The binder covers one face of the carrier domain of chalcone synthase cfoA from Aspergillus candidus. A helix runs across this face, presenting both greasy and polar side chains, with a loop and neighbouring helices along its edges. The binder is a nanobody of 124 residues, numbered sequentially along the chain and not by an antibody scheme. All structures and outcomes here are computed, and none is measured.

Target sequence: NRHDTLLGLVRDEIAAVLGYQGQDMLPDQRLDDLGFDSFTSVMLTNRLRVLTGLSYLPVTLALDYDTTTALVEYLLPRI

Starting nanobody: QVQLQESGGGLVQAGGSLRLSCATSTHIPSDYVMAWFRQAPGKEREFVAVLVKKFDFIDYANSVKNRFTISRDNAKNTVYLQMNSLKPEDTAVYYCAAGSLNAKKPGIDGIDNWGQGTQVTVSS

The two are predicted to dock like this:
Amino acid sequence: NRHDTLLGLVRDEIAAVLGYQGQDMLPDQRLDDLGFDSFTSVMLTNRLRVLTGLSYLPVTLALDYDTTTALVEYLLPRI
Amino acid sequence: QVQLQESGGGLVQAGGSLRLSCATSTHIPSDYVMAWFRQAPGKEREFVAVLVKKFDFIDYANSVKNRFTISRDNAKNTVYLQMNSLKPEDTAVYYCAAGSLNAKKPGIDGIDNWGQGTQVTVSS
């Protein structure tokens, strides 16, 4: 379904920013517990803008919505 | 391709201050992510500070918050890191980094604008 598809795509973007291979990440793990800092959070937000085409995403998105699940729930109704 | 050159490092006693400069070879657009990182011997490079002028966004690693200040002088094509109340654990090579928010490869993979680094040594 669209939810599971987006969940997988967002997880892949998180993994790309961290240098992971996209496995081992749980959707409710907090991004800062995965090793995100403010720099990587800004970069993730930009990757999500590219992924979704939503140019208005705030620069702080991945700071404010700091799990894969939270990001998916934010993005899904807007795409 | 933008080149970055750090300067201003040195030896300082604990409690002292230094200001690092990062000169850029060209004007850096306001929507670039400008950042400082540092790397102590035997450790991974770690985030210090980030600035995105377009969004008036500035943030810091918790270990340096309230002691370090990042700023940008567009007339001089320079990004600064003011480091106050320095501690021995701040000893590291400090790197300036830049990345475009519009790059197809954002994030760590998209950072192809690193400086060569400047050594900061804080003695006790």

In the starting model, the target's Phe39 sits among the binder's Val33, Ala35, Phe37, Phe47, Val50 and Ile111. CDR2 reaches the target's Ser38, Val42 and the loop around Val59, while CDR3 lies along its Asn46 and Arg47. Every swap is in the binder, and each trial is built on and compared with the template, the best design so far.

Trial 1 is Phe55Trp + Leu101Ser. Phe55, in CDR2, rests on the target's Val59, and Leu101, in CDR3, lies against its Asn46 and makes a backbone hydrogen bond to it. Predicted affinity declines from the template's. The model finds no reliable pose, so there are no new contacts to inspect, and either swap could be responsible.

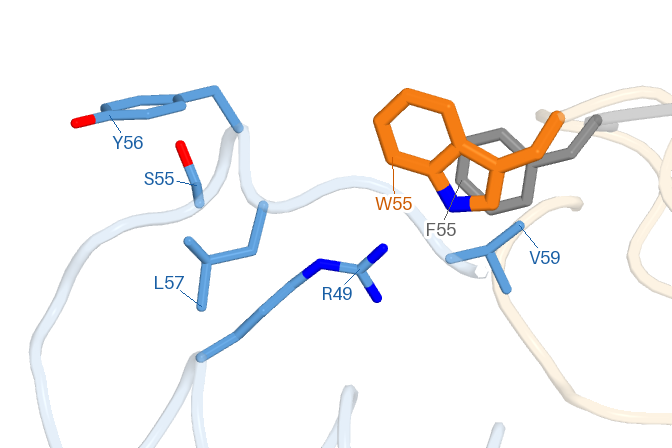
Phe55Trp near the target's Arg49, Tyr56 and Val59, with the old side chain gray, the new one orange and target residues blue. In every panel, a dashed line is a polar contact in that particular model; the text follows the consensus of the predictions, so the two can differ.

Trial 2 is Leu101Ser + Lys104Asp, replacing the leucine on the target's Asn46 and a CDR3 lysine with no steady contact. The variant is predicted to bind about as tightly as the template, which stays. Ser101 still meets Asn46 but loses the backbone hydrogen bond, and the binder's Val33 picks up the target's Val42. Asp104 makes no steady contact either, which may be why the charge reversal is tolerated.

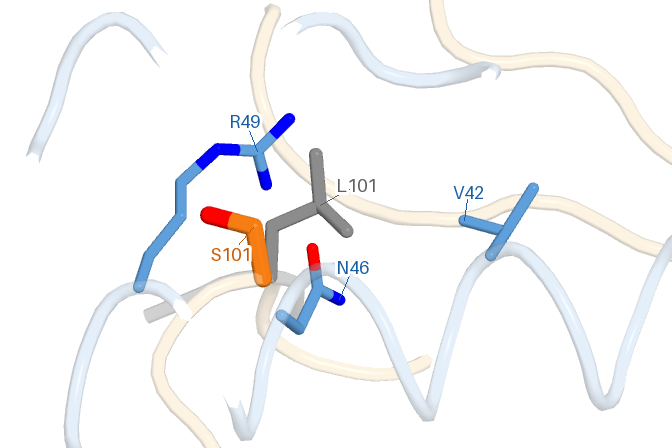
Leu101Ser beside the target's Val42, Asn46 and Arg49.

Trial 3 is Val33Ile + Asn102Ser. Val33, in CDR1, touches the target's Phe39 and Met43, while Asn102, in CDR3, only grazes its Asn46. Per the model, recognition is probably unchanged, and neither swap is kept. Ile33 also reaches the target's Val42, and Ser102 remains marginal. There seems to be room for an extra carbon at 33, with no evident reward.

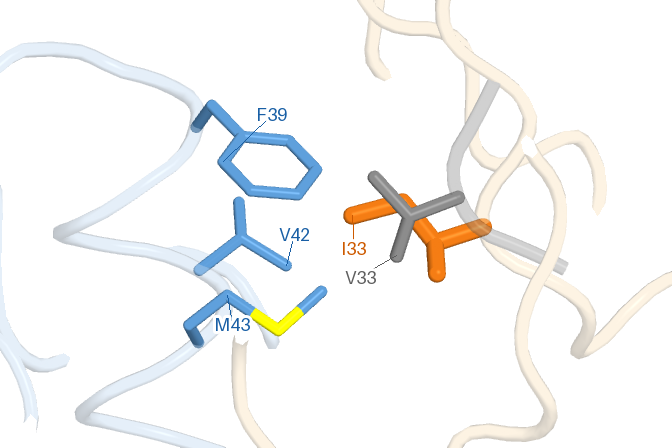
Val33Ile with the target's Phe39, Val42 and Met43.

Trial 4, Phe55Tyr + Asp59Val, changes the ring on the target's Val59 and the CDR2 aspartate that sits against its Ser38 and hydrogen-bonds to it. The pair is predicted to weaken binding sharply, and no dependable pose emerges. Valine cannot accept that hydrogen bond, a plausible cost, although the new hydroxyl at 55 may contribute.

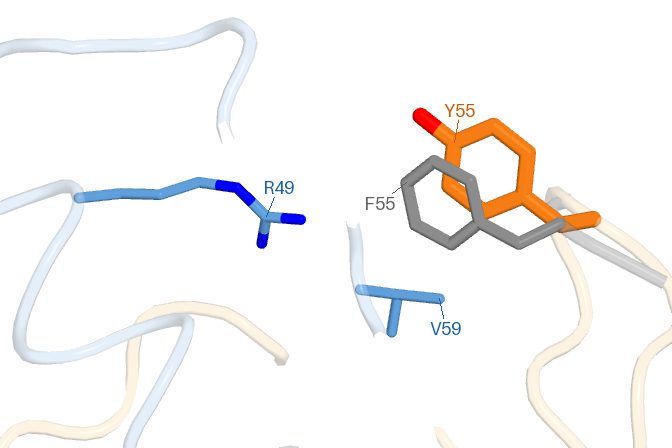
Phe55Tyr laid onto the template's pose, near the target's Arg49 and Val59.

Trial 5 is Phe57Asn + Ile108Phe. Phe57, in CDR2, lies across the target's Val42, Val59, Thr60 and Leu63, whereas Ile108, in CDR3, just brushes its Thr40. The forecast is a severe impairment, and the model cannot place the binder with confidence. A small amide is probably a poor cover for that largely hydrophobic patch, though the added bulk at 108 is also a suspect.

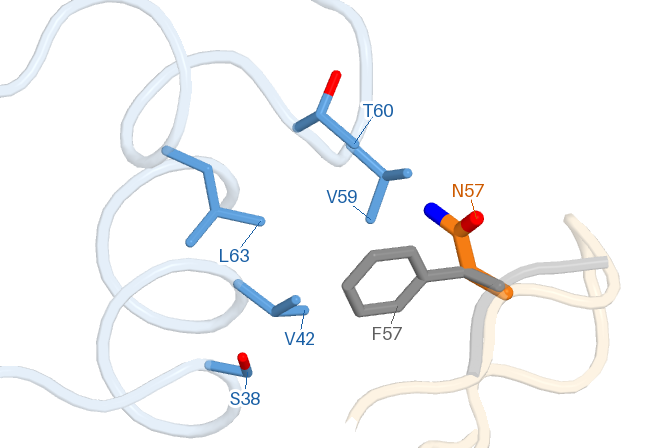
Phe57Asn on the template's pose, among the target's Val42, Val59, Thr60 and Leu63.

Trial 6 takes Leu101Ser alone, removing the leucine that lies on the target's Asn46. The prediction places it below the template, with no settled pose. Serine therefore carries a cost in this setting, perhaps through lost packing, and could account for trial 1. The contacts do not explain why it is tolerated alongside Lys104Asp.

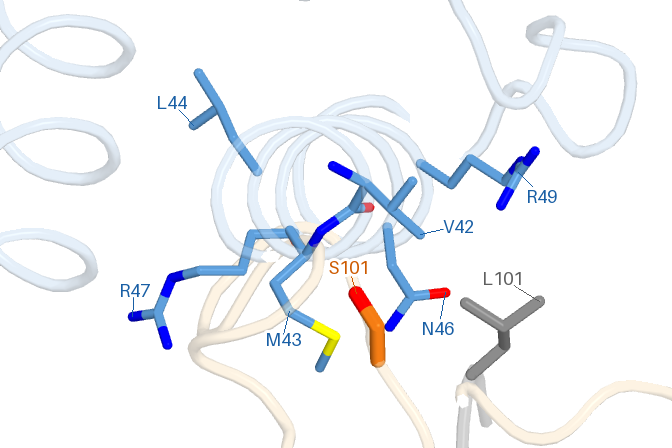
Leu101Ser on the template's pose, near the target's Met43, Asn46 and Arg47.

Trial 7 is Ile108Leu, at the CDR3 residue that skims the target's Thr40. Predicted affinity shows no real departure from the template's, so the swap is left behind. Leu108 now leans on the target's Phe39. That residue is already well surrounded, so one more aliphatic neighbour may add little.

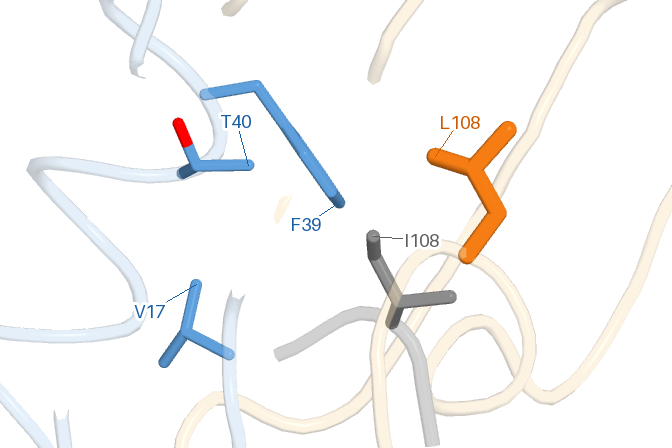
Ile108Leu with the target's Val17, Phe39 and Thr40.

Trial 8 is Phe57Arg + Gly107Asp. Phe57 covers the patch between the target's Val42 and Leu63, and Gly107, in CDR3, lightly touches its Met43. The result is predicted to be a far looser binder, with no trustworthy pose. Both swaps bring charge up to nonpolar surface, where shedding water is expensive, so either could do the damage.

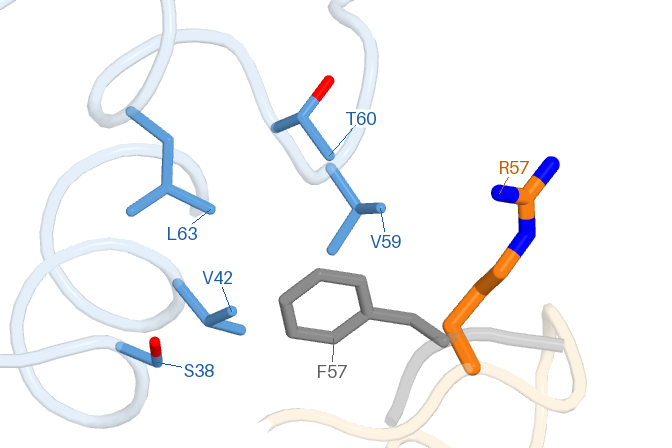
Phe57Arg on the template's pose, facing the target's Val42, Val59 and Leu63.

Trial 9 is Gly99Val + Ile108Val, both in CDR3. Gly99 has no steady contact, and Ile108 only brushes the target's Thr40. According to the model, recognition probably improves, and the pair becomes the new template. Val99 settles against the target's Met43, while Val108 has no steady partner. A branched side chain could both bury methionine surface and stiffen the loop, but the credit cannot be divided between the swaps.

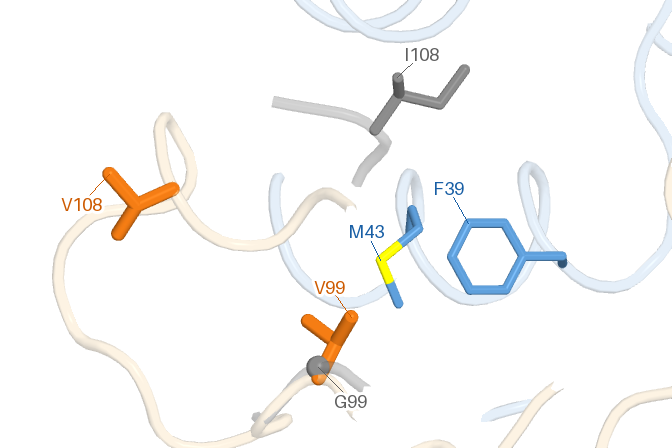
Gly99Val + Ile108Val near the target's Phe39 and Met43, with the old binder laid onto the new pose.

Trial 10 is Phe55Ile + Asp59Ser, at the ring on the target's Val59 and the aspartate bonded to its Ser38. Binding is predicted to weaken greatly. Yet Ile55 still touches Val59, and Ser59 keeps a hydrogen bond to Ser38, losing only the packing. The surviving contacts do not account for so large a drop; the ring's breadth or the carboxylate's reach and charge may matter.

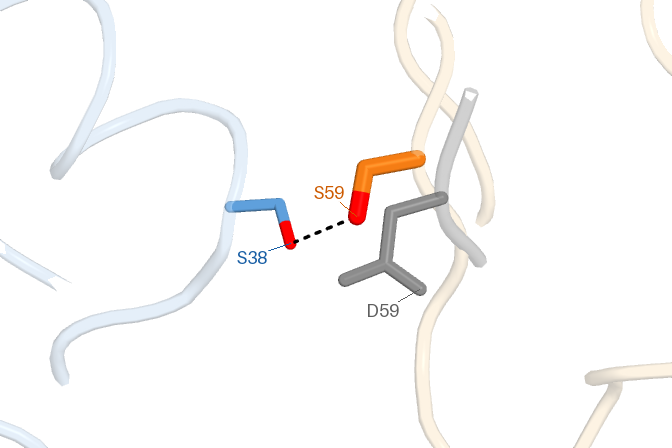
Asp59Ser beside the target's Ser38.

Trial 11 takes Phe55Trp alone, enlarging the ring that rests on the target's Val59. The computed verdict is a probable improvement, and Trp55 joins the template. The pose shifts, and the indole reaches the target's Val42, Asn46 and Arg49 as well as Val59. The binder's Val52 gains the target's Val42, its Asn102 hydrogen-bonds to Asn46, and its Pro106 gains Val17. Meanwhile Phe57 leaves the target's Leu63 and Val99 leaves Met43. The broader ring probably helps by bridging helix and loop, which further implicates Leu101Ser in trial 1, although the template differs.

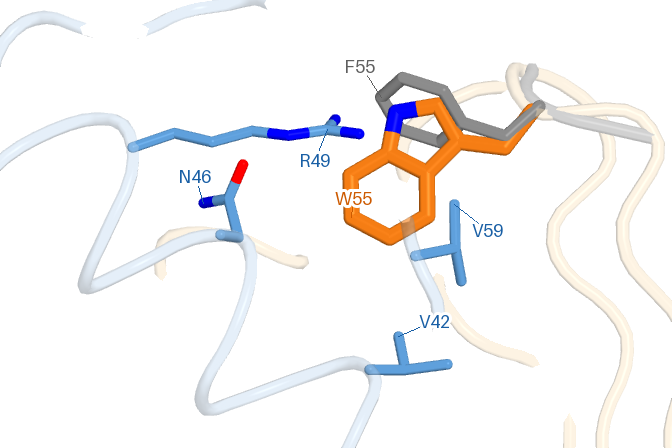
Phe55Trp with the target's Val42, Asn46, Arg49 and Val59, the old binder laid onto the new pose.

Trial 12 is Asp59Trp + Ala103Leu. Asp59 hydrogen-bonds to the target's Ser38, and the backbone of Ala103, in CDR3, bonds to its Arg47. The model puts the variant far below the template and offers no firm pose. An indole is unlikely to stand in for a compact hydrogen-bond acceptor, and the leucine may also disturb CDR3.

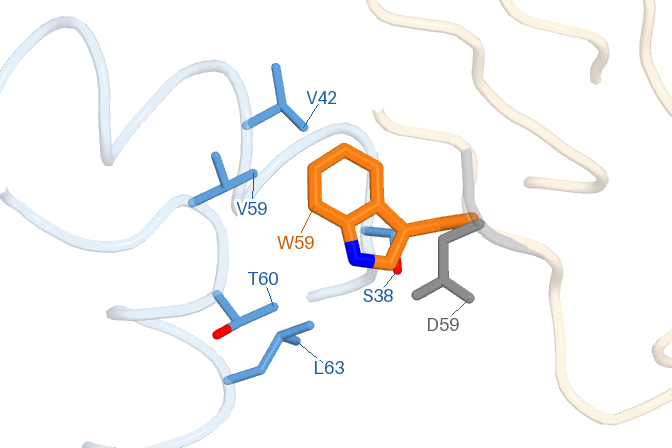
Asp59Trp on the template's pose, near the target's Ser38, Val42 and Leu63.

Trial 13 is Leu101Ile + Pro106Ser. Leu101 holds the target's Asn46, and Pro106, in CDR3, nestles among its Ala16, Val17, Met43 and Arg47. Predicted affinity falls steeply. Ile101 preserves both the packing and the backbone bond, but Ser106 has no steady contact. The binder's Val52 and Trp55 leave the target's Val42, and Trp55 also leaves Asn46, although Val99 regains Met43. Losing proline's nonpolar, rigid ring is the likelier cause, though it is not isolated.

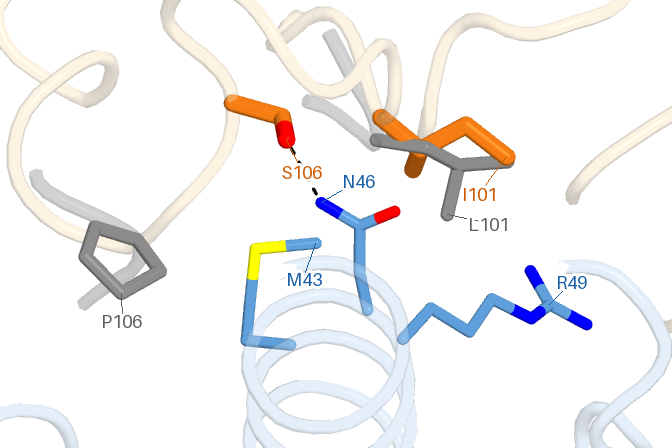
Leu101Ile + Pro106Ser near the target's Met43, Asn46 and Arg49, with the old binder laid onto the new pose.

Trial 14 is Ser100Ala + Leu101Ser. Ser100, in CDR3, grazes the target's Met43, and Leu101 has its packing and backbone bond at Asn46. This variant is predicted to bind more tightly and becomes the template. Both new residues only skim Asn46. Phe57 recovers the target's Leu63 and Val99 recovers Met43, while Val52 and Trp55 give up Val42, and Trp55 gives up Asn46. Smaller side chains may let the binder reseat, but the same contact changes largely appear in trial 13, so they are no full explanation. The effect of Ser101 seems to depend on its surroundings.

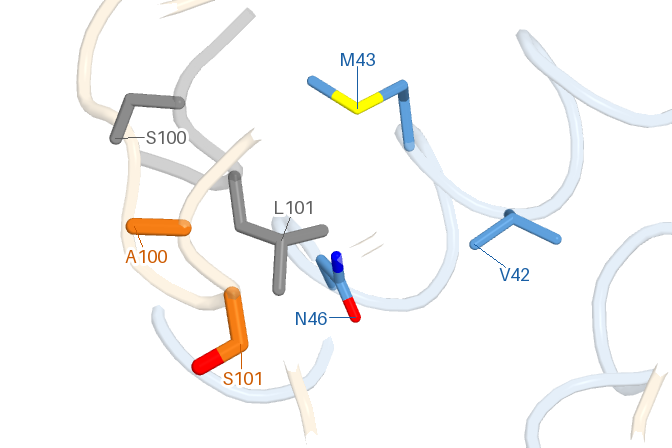
Ser100Ala + Leu101Ser with the target's Val42, Met43 and Asn46.

Trial 15 is Gly107Arg, at a glycine lying lightly against the target's Val17, Phe39 and Met43. Per the model, it probably impairs recognition severely. The pose moves, and Arg107 makes only glancing contact with the target from Ala16 to Gly19. This spot probably lacks room for a long charged side chain, or the loop needs glycine's backbone freedom; either reading also fits Gly107Asp.

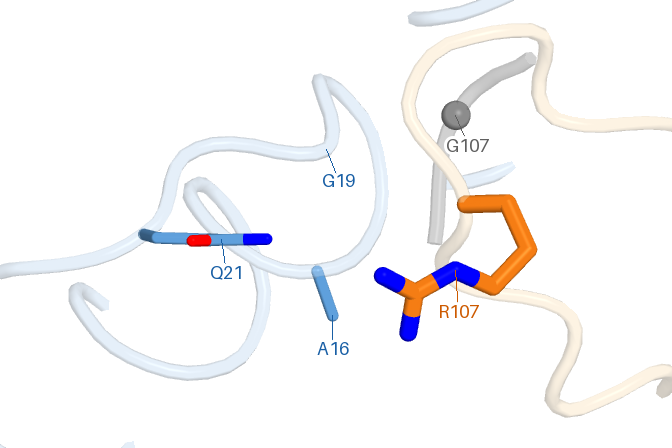
Gly107Arg near the target's Ala16, Gly19 and Gln21, with the old binder laid onto the new pose.

Trial 16 is Trp55Phe + Phe57Leu. Trp55 now lies on the target's Arg49, Pro58 and Val59, and Phe57 on its Val42, Val59, Thr60 and Leu63. Binding is predicted to be much weaker. The binder slips, taking Phe55 to the target's Val50 and Leu57 to its Arg49. The binder's Asp59 meets the target's Val59, and the backbones of Ser101 and Ala103 bond to Arg47, but contacts with the target's Asp37, Ser38 and Val42 are lost. Shrinking both aromatics seems to cost CDR2 its register.

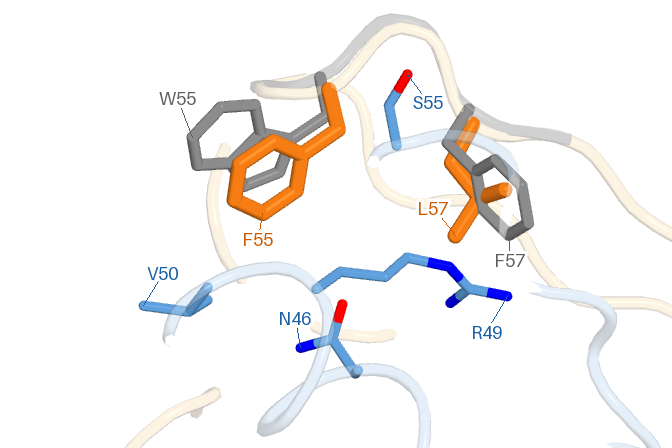
Trp55Phe + Phe57Leu near the target's Asn46, Arg49 and Val50, with the old binder laid onto the new pose.

Trial 17 is Phe57Leu + Val99His. Phe57 covers its usual patch, and Val99 touches the target's Phe39 and Met43. The computed outcome is a major impairment, without a credible pose. Leucine may be too small to replace the flat ring, and histidine brings a larger, polar group into a greasy spot.

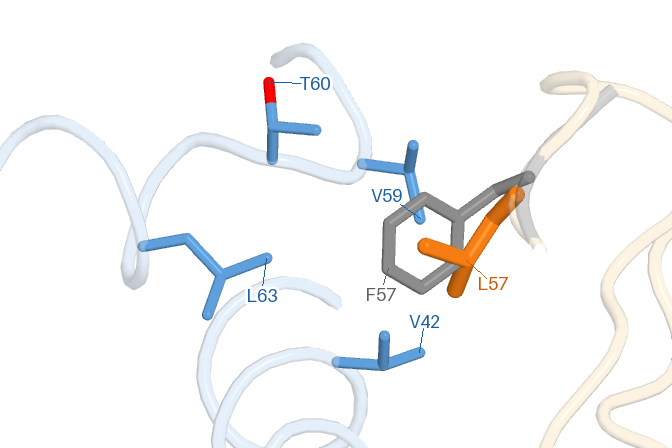
Phe57Leu on the template's pose, among the target's Val42, Val59, Thr60 and Leu63.

Trial 18 is Val50Ala + Phe57Tyr. The binder's Val50, in CDR2, sits against the target's Ser38, and Phe57 lies on the patch next to it. The prediction puts the pair far below the template and leaves the pose uncertain. Alanine could open a gap, and tyrosine could bury a hydroxyl with no partner; this trial cannot tell them apart.

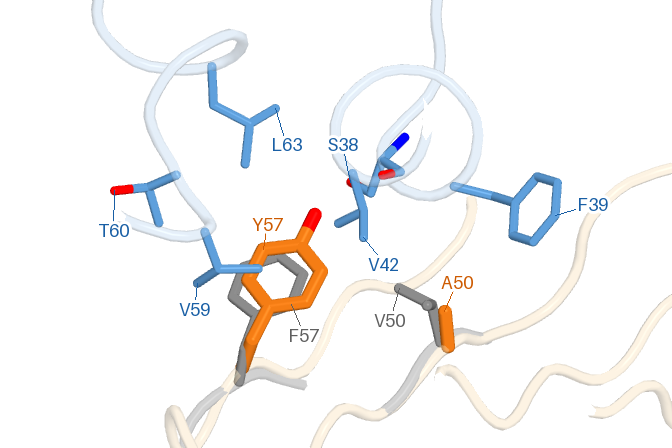
Val50Ala + Phe57Tyr on the template's pose, near the target's Ser38, Phe39, Val42 and Leu63.

Trial 19 is Val108Trp + Ile111Thr, two CDR3 residues that both touch the target's Phe39 in this template. Predicted affinity drops heavily, and the model gives no assured pose. Tryptophan may overcrowd the space around Phe39, while threonine makes its lining smaller and more polar.

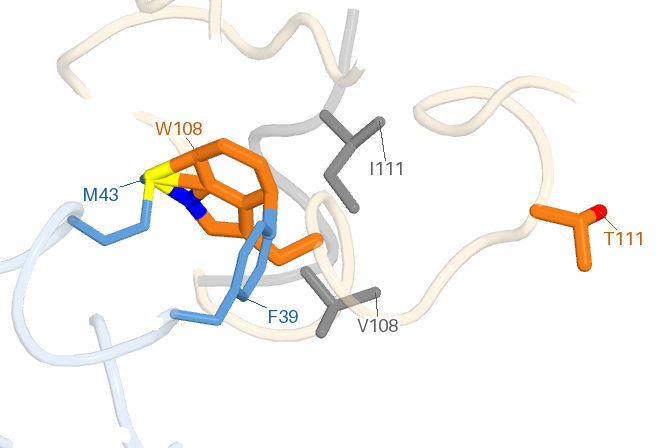
Val108Trp + Ile111Thr with the target's Phe39 and Met43.

The best design overall is the one from trial 14, carrying Phe55Trp + Gly99Val + Ser100Ala + Leu101Ser + Ile108Val. It is predicted to bind far better than the starting nanobody, and its interface is modelled with confidence.

Final nanobody: QVQLQESGGGLVQAGGSLRLSCATSTHIPSDYVMAWFRQAPGKEREFVAVLVKKWDFIDYANSVKNRFTISRDNAKNTVYLQMNSLKPEDTAVYYCAAVASNAKKPGVDGIDNWGQGTQVTVSS

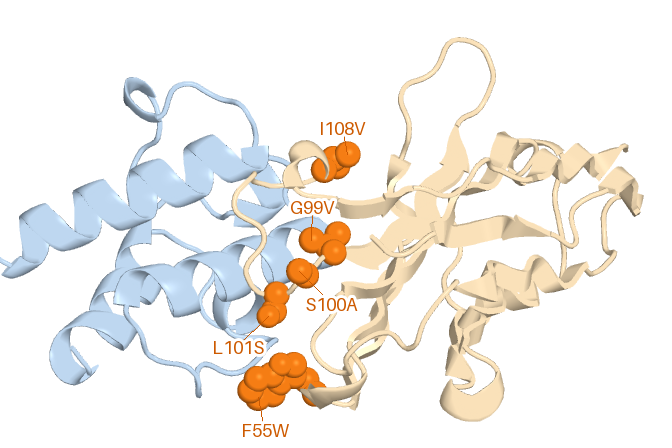
The whole final complex, with the target pale blue, the binder pale orange and the side chains that differ from the start as orange spheres.

The predictions favor a binder that encloses the target's Phe39 in a nonpolar pocket, here built from Val33, Ala35, Phe37, Phe47, Val99, Val108 and Ile111, with Val99 also covering the target's Met43. Modest aliphatic changes are tolerated at binder positions 33 and 108. In CDR2 they favor tryptophan at 55, against the target's Arg49, Pro58 and Val59, and phenylalanine at 57, over its Val42, Val59, Thr60 and Leu63. The binder's Asp59 supplies the hydrogen bond to the target's Ser38, with the binder's Val50 alongside. In CDR3, proline at 106 lies on the target's Ala16, Val17 and Arg47, glycine suits 107, and the backbone of Lys104 bonds to Arg47. Small residues at 100 and 101 are favored as a pair, and only shown to help with Trp55, Val99 and Val108 present.

The predictions argue against a charged side chain at 107, bulky or polar additions around the target's Phe39, and replacing the binder's Phe57, Asp59 or Pro106. Apart from Gly107Arg, those warnings come from paired swaps, so they hold more firmly for the combinations than for any single residue.